The target is a LytR/AlgR family response regulator transcription factor from Runella.

Target sequence: METNLPSLKPQKLVEKTVTEEIVHIEGDGNYSRVVMLNGRFAVVTQNIQLLHQNLPPQFIRIHKSYVINVQYLAKILARQKMLLLTNGMRLPIARRRYTEVKNIFKNYQKSA

Starting nanobody, numbered sequentially along the chain: EVQLVESGGGLVQPGGSLRLSCAASGFTGNFYYMSWVRQAPGKGLEWVSYIFVYNGTTNYADSVKGRFTISRDNSKNTLYLQMNSLRAEDTASYYCARETFVRNGPDVWGQGTLVTVSS

The two are predicted to dock like this:
Amino acid sequence: METNLPSLKPQKLVEKTVTEEIVHIEGDGNYSRVVMLNGRFAVVTQNIQLLHQNLPPQFIRIHKSYVINVQYLAKILARQKMLLLTNGMRLPIARRRYTEVKNIFKNYQKSA
Amino acid sequence: EVQLVESGGGLVQPGGSLRLSCAASGFTGNFYYMSWVRQAPGKGLEWVSYIFVYNGTTNYADSVKGRFTISRDNSKNTLYLQMNSLRAEDTASYYCARETFVRNGPDVWGQGTLVTVSS
């Protein structure tokens, strides 16, 4: 009998099944659009800053209007100051955040 | 290769303290979680705490908040769990684990170290 330790998640991590489906979040004033892996989205009446505060640290703010889940970050498009997500979405990176986002991606790549 | 080796387990009386260590080798980068997970005799796995190495963000299971402290020594690549005010229900094998993202759970596990809290 094989013990399947990696498939058993701590209580907090099991509740993350919803969060791991989240690809990115788009803010629009007091609303946020939560975009998921299956192409669906949910609209929530909570601004992007407050949503971000409650997400795991793998979620990063890249722009006043965007938070992304780093596990779905595919590439930094340096000429355009954009990033490419694994679902094909391209999102702008705010000028003042660009260096930090680039550093995060570099560290993520080193960790993979 | 990434390897994790726990140590510091043992027998301790209720109300006592114990500090677990997890020596890590083969690590590259810092965009990942390090976690403590425990398994009481005859029970399933219970997540205890994590630290996100990139920025030091920590989190704890409700059952250990205020009693346990996770920390990391960057210079030694060593993860710690300071356990205070120990109770009988804290008796378990304690595992150190690494997780790059929350999606798949830990991708590297240590062998575990046994903590027994008993009179």
């Amino acid at each position: 009998m094989e013990t399947n330790l990696p498939s058993l998640k701590p209580q907090k991590l099991v509740e993350k099944t919803v969060t791991e489906e989240i690809v990115h979040i788009e803010g629009d004033g007091n609303y946020s659009r939560v975009v998921m892996l299956n192409g669906r989205f949910a609209v929530v009446t909570q601004n992007i800053q407050l949503l971000h505060q409650n997400l795991p640290p793998q979620f990063i703010r890249i722009h006043k209007s965007y938070v992304i889940n780093v596990q779905y970050l595919a590439k930094i498009l340096a000429r355009q100051k954009m990033l490419l997500l694994t679902n094909g979405m391209r999102l702008p990176i705010a000028r003042r955040r660009y260096t930090e986002v680039k550093n995060i991606f570099k560290n993520y790549q080193k960790s993979a | 290769e990434v390897q994790l080796v726990e140590s510091g387990g043992g027998l301790v009386q209720p109300g006592g303290s114990l500090r677990l260590s997890c020596a890590a080798s083969g690590f590259t980068g810092n965009f990942y979680y390090m976690s403590w997970v425990r398994q009481a005799p005859g029970k399933g796995l219970e997540w205890v705490s994590y630290i996100f190495v990139y920025n030091g963000t920590t989190n704890y299971a409700d059952s250990v908040k205020g009693r346990f402290t996770i920390s990391r020594d960057n210079s030694k690549n060593t993860l710690y769990l300071q356990m205070n005010s120990l109770r009988a229900e804290d008796t378990a094998s304690y595992y150190c684990a690494r997780e790059t993202f929350v999606r798949n759970g830990p991708d590297v596990w240590g062998q575990g170290t046994l903590v027994t809290v008993s009179s």

All structures and binding effects described here are computed rather than measured.

## Tryptophan at 101

How does the F101->W variant bind compared with the starting nanobody, our first template? It is predicted to bind more weakly. F101, in the binder's CDR3 loop, rests against the target's Q58, V70, Q71 and Y108. With tryptophan there, the binder cannot be placed reliably on the target. The larger double ring may be too bulky for that spot.

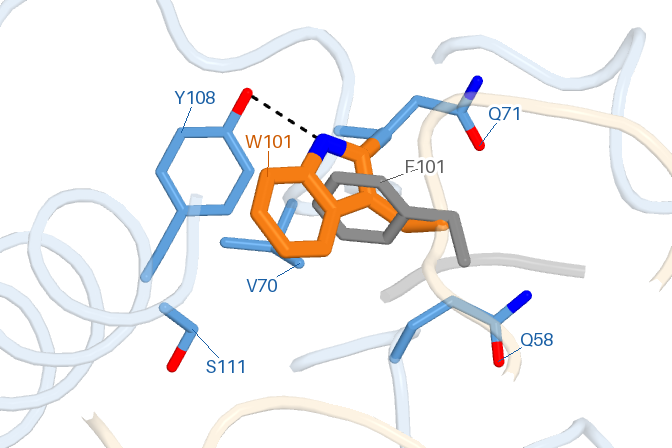
F101->W, with the old side chain in gray, the new one in orange and target residues Q58, V70, Q71, Y108 and S111 in blue. The close-ups each come from a single predicted structure, whose polar contacts are dashed; the discussion ignores those that don't recur across predictions.

## Tyrosine at 101

What does F101->Y do to affinity? It lowers the predicted affinity. Tyrosine adds only a hydroxyl, yet phenylalanine's packing around the target's V70 and Y108 again gives way to an uncertain arrangement. Both larger, more polar rings fare worse, which suggests little tolerance for extra bulk or polarity here.

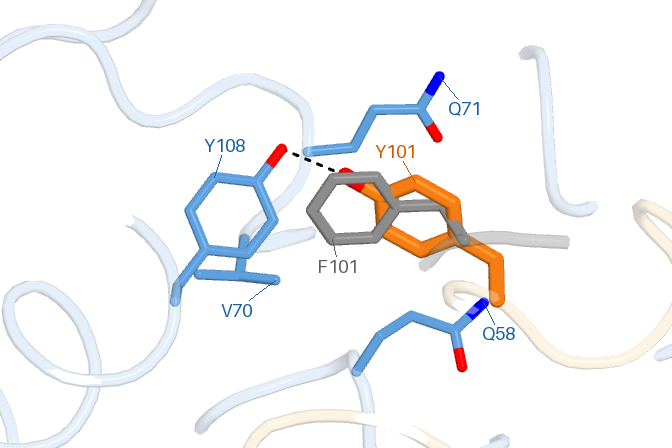
F101->Y beside target residues Q58, V70, Q71 and Y108.

## Leucine at 30

Which binds more tightly, the N30->L variant or the template? The template does, according to the prediction. N30, in CDR1, lies against the target's N107 and makes a backbone hydrogen bond to its S111. Leucine is similar in size but nonpolar, and the variant finds no dependable binding position. A greasy side chain may suit these polar neighbours poorly.

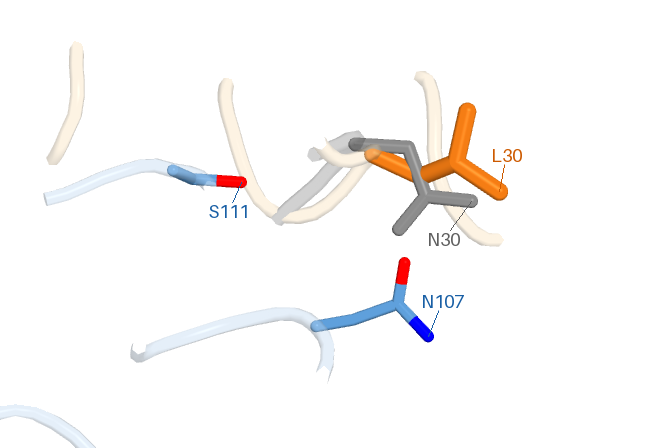
N30->L beside target residues N107 and S111.

## Glycine at 30

Does N30->G weaken binding? No, it is predicted to strengthen it, and this variant becomes the template. Asparagine's packing disappears, but G30 keeps the backbone hydrogen bond to the target's S111 and adds one to N107. Next door, the binder's F31 also gains a backbone hydrogen bond to N107. Glycine can adopt backbone angles that most residues cannot, and its lack of a side chain may let the loop settle closer to the target's helix.

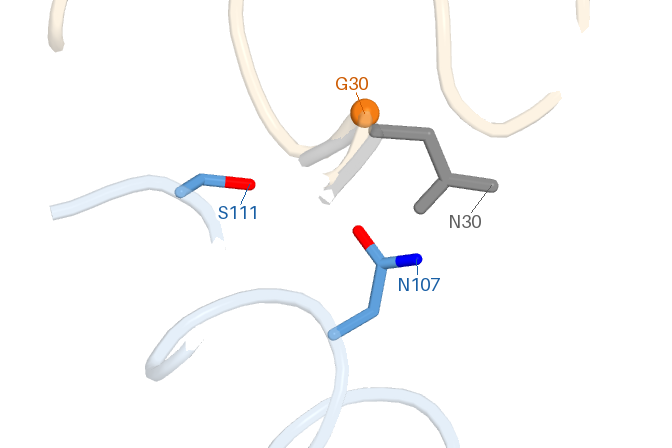
N30->G beside target residues N107 and S111.

## Aspartate at 33

True or false: Y33->D costs the nanobody some of its binding? True, and the predicted loss is large. Y33, in CDR1, packs against the target's P57 and hydrogen bonds to Q58. With aspartate, no trustworthy complex emerges. Aromatic rings pair well with proline, and a short, charged side chain probably cannot replace either the ring's surface or its reach.

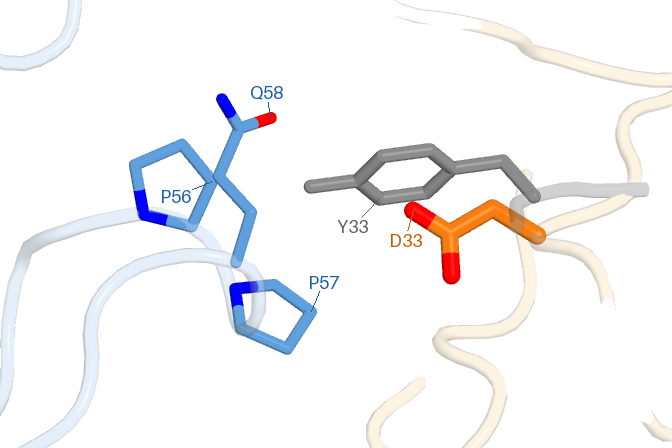
Y33->D laid onto the template's pose, with target residues P56, P57 and Q58.

## Aspartate at 55

How does the N55->D variant bind compared with the template? It is expected to bind more weakly. N55, in CDR2, only grazes the target's P57, and D55 makes no lasting contact. The binder's Y50 and T57 also lose their packing on that proline. Because the swap adds a negative charge with little change in shape, the charge may be disturbing how the whole loop sits.

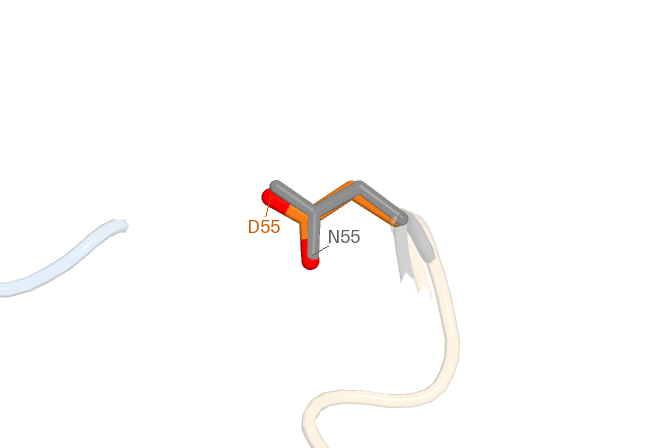
N55->D, with the template laid onto the variant's pose and no target residue near enough to draw.

## Tyrosine at 31

What does F31->Y do to affinity? It sharply lowers the computed affinity. F31, in CDR1, nestles among the target's Q58, V70, I104 and Y108, a largely hydrophobic patch. The tyrosine variant has no well-defined position on the target. A likely reason is that burying a hydroxyl strips it of water, which is costly unless a hydrogen-bonding partner is suitably placed.

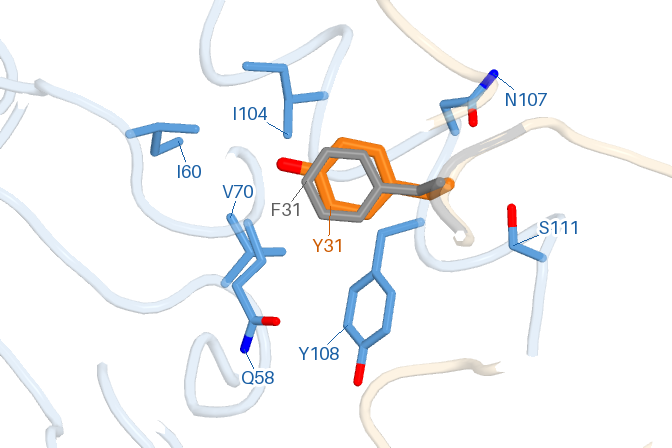
F31->Y laid onto the template's pose, with target residues including Q58, I60, V70, I104 and Y108.

## Glutamine at 29

Which binds more tightly, the G29->Q variant or the template? The template, by a wide predicted margin. G29, in CDR1, merely brushes the target's N107, K110 and S111, yet glutamine leaves the binder's placement unresolved. Such faint contacts do not explain the loss. Glycine may instead permit a loop shape on which its neighbours depend.

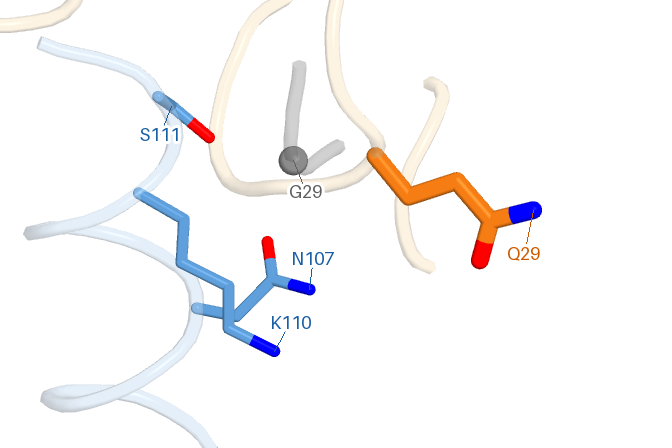
G29->Q laid onto the template's pose, with target residues N107, K110 and S111.

## Tryptophan at 31

Does F31->W weaken binding? No, modelled binding strengthens, and W31 joins G30 in the template. Tryptophan keeps the packing on the target's Q58, V70, I104 and Y108, preserves the backbone hydrogen bonds to N107 and S111, and also reaches I60. Its broader ring plausibly fills the hydrophobic patch more fully, without tyrosine's protruding hydroxyl.

The gain comes despite losses in CDR3. The binder's E99 gives up a salt bridge with the target's K16, and F101 comes away from the target's V70.

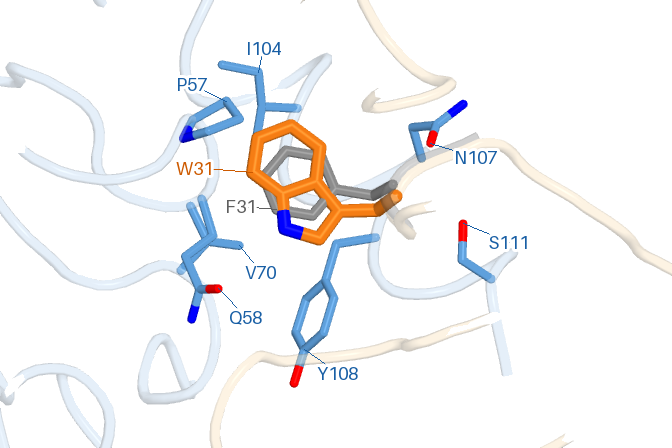
F31->W among target residues including Q58, V70, I104 and Y108.

## Threonine at 101

True or false: F101->T costs some binding? True, binding is predicted to drop. In this template, F101 leans on the target's Q71 and Y108, whereas threonine reaches only Q71. Given the earlier results with larger rings, phenylalanine seems the best fit of the side chains tried here.

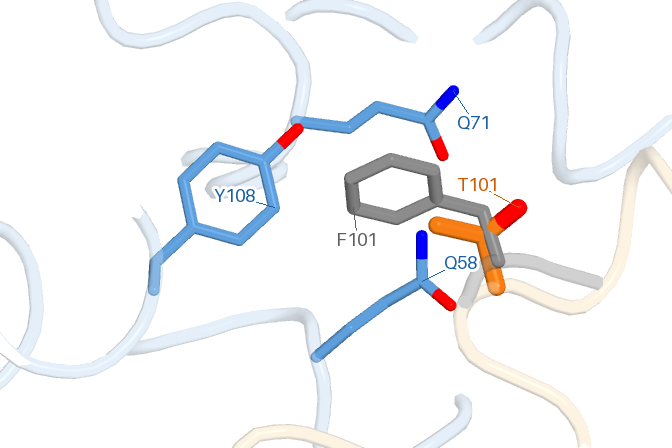
F101->T beside target residues Q58, Q71 and Y108.

## Glutamine at 102

How does the V102->Q variant bind compared with the template? More weakly, in the prediction. V102, in CDR3, sits against the target's T19 and P56 and makes a backbone hydrogen bond to Q58. The longer, polar glutamine holds none of these contacts. The binder also shifts, so that its Y50 and T57 leave the target's P57 and its F101 leaves Y108. The cost therefore seems to be spread across the interface.

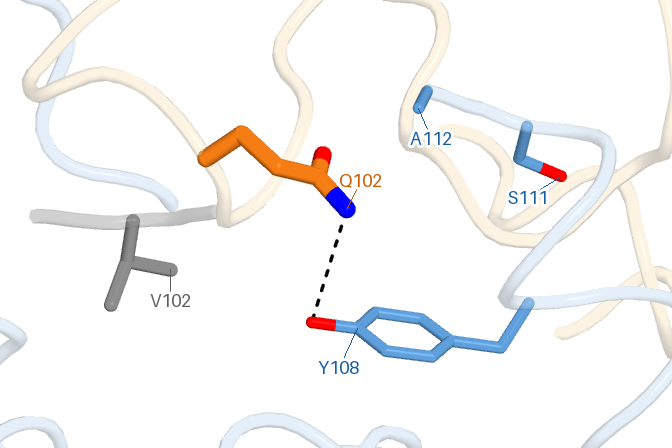
V102->Q, with the template laid onto the variant's pose, beside target residues Y108, S111 and A112.

## Alanine at 29

What does G29->A do to affinity? Predicted affinity falls steeply. Adding just a methyl group turns glycine's light contact with the target's N107, K110 and S111 into a complex with no reliable geometry. Since alanine and glutamine both fare badly, the loop probably needs glycine itself, for its backbone freedom or its minimal size.

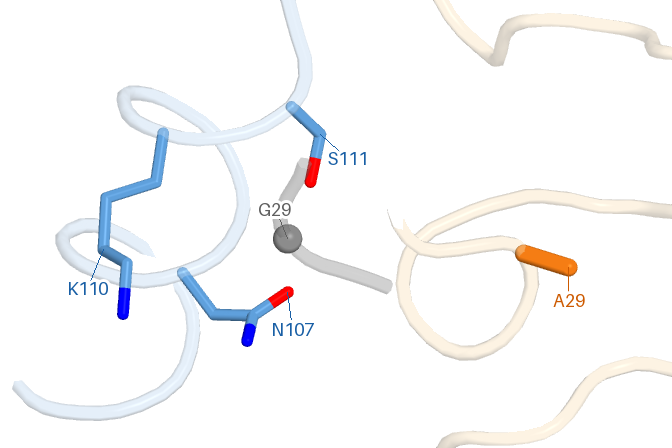
G29->A laid onto the template's pose, with target residues N107, K110 and S111.

## Serine at 30

Which binds more tightly, the G30->S variant or the template? Neither, as their predicted binding is about the same, so G30 stays. Serine retains the backbone hydrogen bonds to the target's N107 and S111 and adds a side-chain bond to N107, with no evident benefit. Small size may be what matters, since glycine and serine both do well while asparagine and leucine trail.

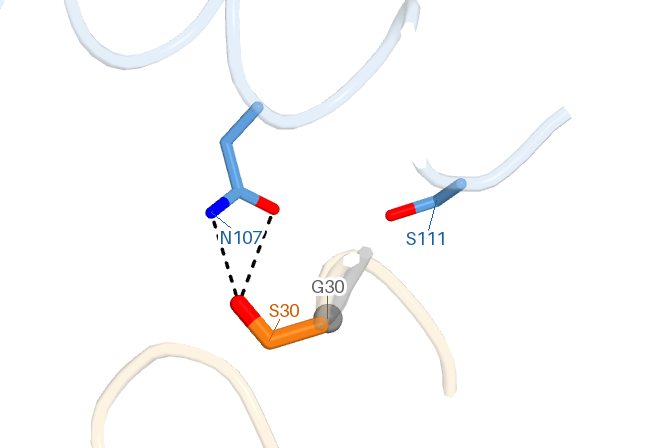
G30->S, with the template laid onto the variant's pose, beside target residues N107 and S111.

## Arginine at 102, tyrosine at 106

Does V102->R/P106->Y weaken binding? No, it is predicted to strengthen it, and both CDR3 swaps enter the template. Valine's contacts with the target's T19, P56 and Q58 give way to arginine's glancing contact with K16 and E20. Position 106 has no stable target contact before or after. Elsewhere, the binder's E99 regains its salt bridge with the target's K16, while Y50 and F101 lose their packing on the target's P57 and Y108, respectively.

The restored salt bridge may help, but the contacts do not clearly explain the gain. Because the swaps come together, neither can take the credit alone.

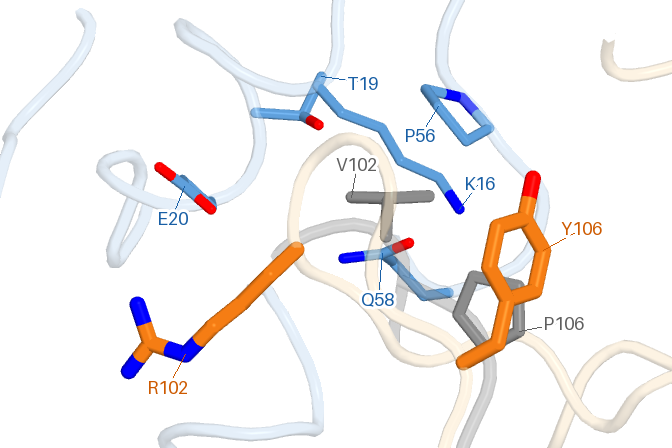
V102->R/P106->Y with target residues K16, T19, E20, P56 and Q58.

## Isoleucine at 33

True or false: Y33->I costs some binding? True, the computed loss is large. Tyrosine's packing on the target's P57 and hydrogen bond to Q58 give way to an ill-defined complex. Isoleucine is hydrophobic but has neither a flat ring nor a hydroxyl, which suggests that hydrophobicity alone is not enough here.

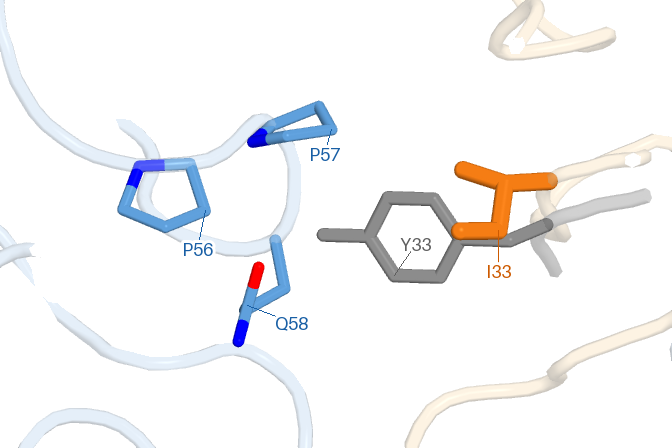
Y33->I beside target residues P56, P57 and Q58.

## Phenylalanine at 31

How does the W31->F variant bind compared with the template? It is predicted to bind far more weakly. Returning to phenylalanine loses the contact with the target's I60 while preserving the position's other contacts. The binder's F101 regains its packing on the target's Y108, apparently without compensating. Tryptophan thus wins both with and without the CDR3 swaps, supporting the idea that its extra reach matters.

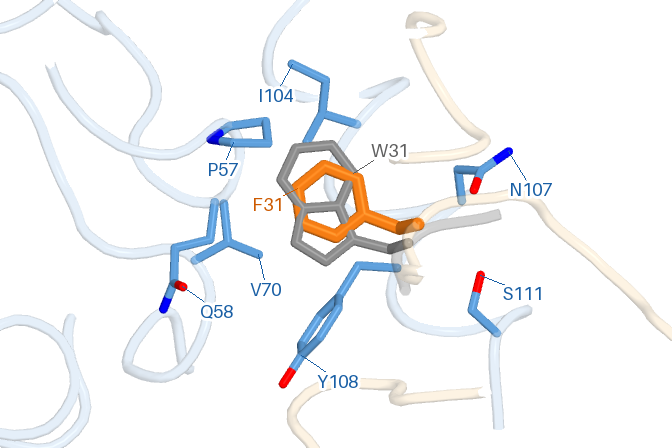
W31->F among target residues including Q58, V70, I104 and Y108.

## Asparagine at 28, lysine at 54

What does T28->N/Y54->K do to affinity? It greatly lowers the predicted affinity. T28, in CDR1, hydrogen bonds to the target's backbone at K110 and A112, while Y54, in CDR2, lies on the target's helix at I104 and N107. With both replaced, the binder has no convincing placement. Asparagine may misalign the hydrogen bonds, or flexible, charged lysine may be a poor substitute for a ring, but this variant cannot separate the effects.

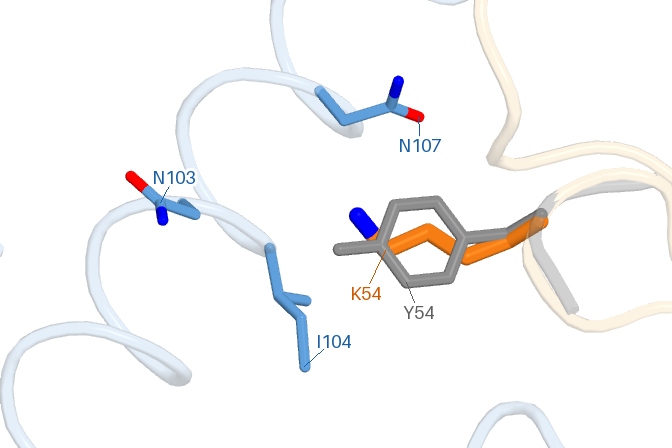
The Y54->K swap laid onto the template's pose, with target residues N103, I104 and N107.

## Tyrosine at 28

Which binds more tightly, the T28->Y variant or the template? The prediction favors the template. Threonine's hydrogen bonds to the target's backbone at K110 and A112 vanish, and tyrosine only skims K110 and S111. Both side chains carry a hydroxyl, but tyrosine's probably sits too far out to meet the same partners.

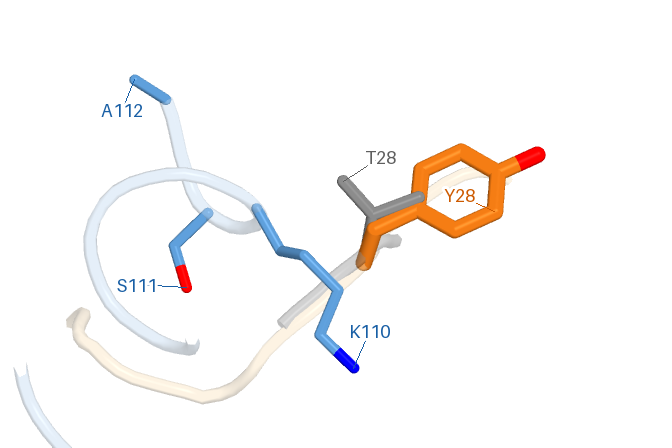
T28->Y beside target residues K110, S111 and A112.

## Alanine at 33

Does Y33->A weaken binding? Yes, predicted binding is far weaker. Alanine keeps neither the packing on the target's P57 nor the hydrogen bond to Q58, and the binder's F101 loses the target's Q71. New contacts do form: the binder's Y50 meets P57, and its R102 hydrogen bonds to the target's Y108 and rests on A112. These apparently cannot make up for the tyrosine.

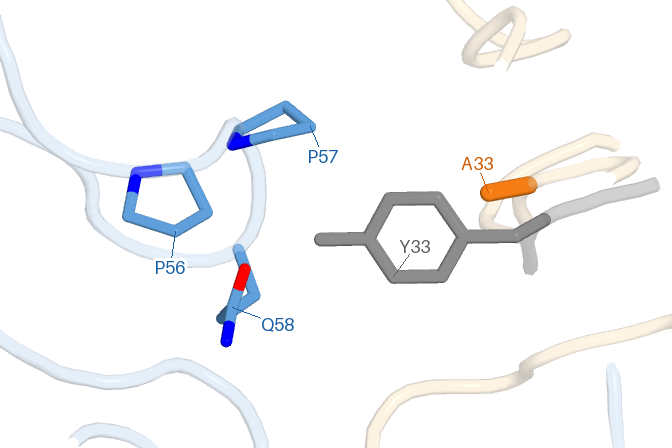
Y33->A beside target residues P56, P57 and Q58.

## What this target wants

The best design carries N30->G/F31->W/V102->R/P106->Y. It is predicted to bind far better than the starting nanobody, with moderate confidence in the modelled interface.

Final sequence: EVQLVESGGGLVQPGGSLRLSCAASGFTGGWYYMSWVRQAPGKGLEWVSYIFVYNGTTNYADSVKGRFTISRDNSKNTLYLQMNSLRAEDTASYYCARETFRRNGYDVWGQGTLVTVSS

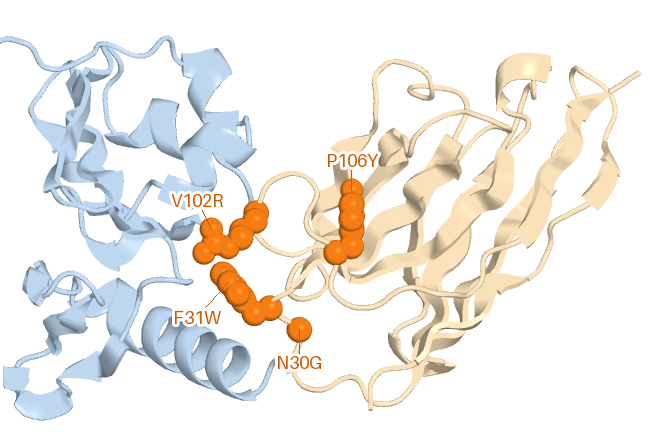
The final complex, with the target in pale blue, the binder in pale orange and the side chains that differ from the start as orange spheres.

The predictions favor an interface anchored by the binder's CDR1. Position 31 does best with tryptophan, covering the target's hydrophobic patch at I60, V70, I104 and Y108. Position 33 does best with tyrosine, which packs against the target's P57 and hydrogen bonds to Q58. Along the target's end, from N107 to A112, the preferred binder residues are small: threonine at 28, glycine at 29, and glycine or serine at 30.

The other loops supply support. In CDR2, F52 and T57 lie against the target's P57, and Y54 against its helix. In CDR3, the predictions favor phenylalanine at 101 and the R102/Y106 pair, which comes with a salt bridge from E99 to the target's K16.

On the binder, they disfavor a side chain at 29, leucine at 30, tyrosine at 28 or 31, loss of the tyrosine at 33, aspartate at 55, glutamine at 102, and larger rings or threonine at 101. Even positions that hardly meet the target, such as 29 and 55, deserve care, because they may hold their neighbours in place.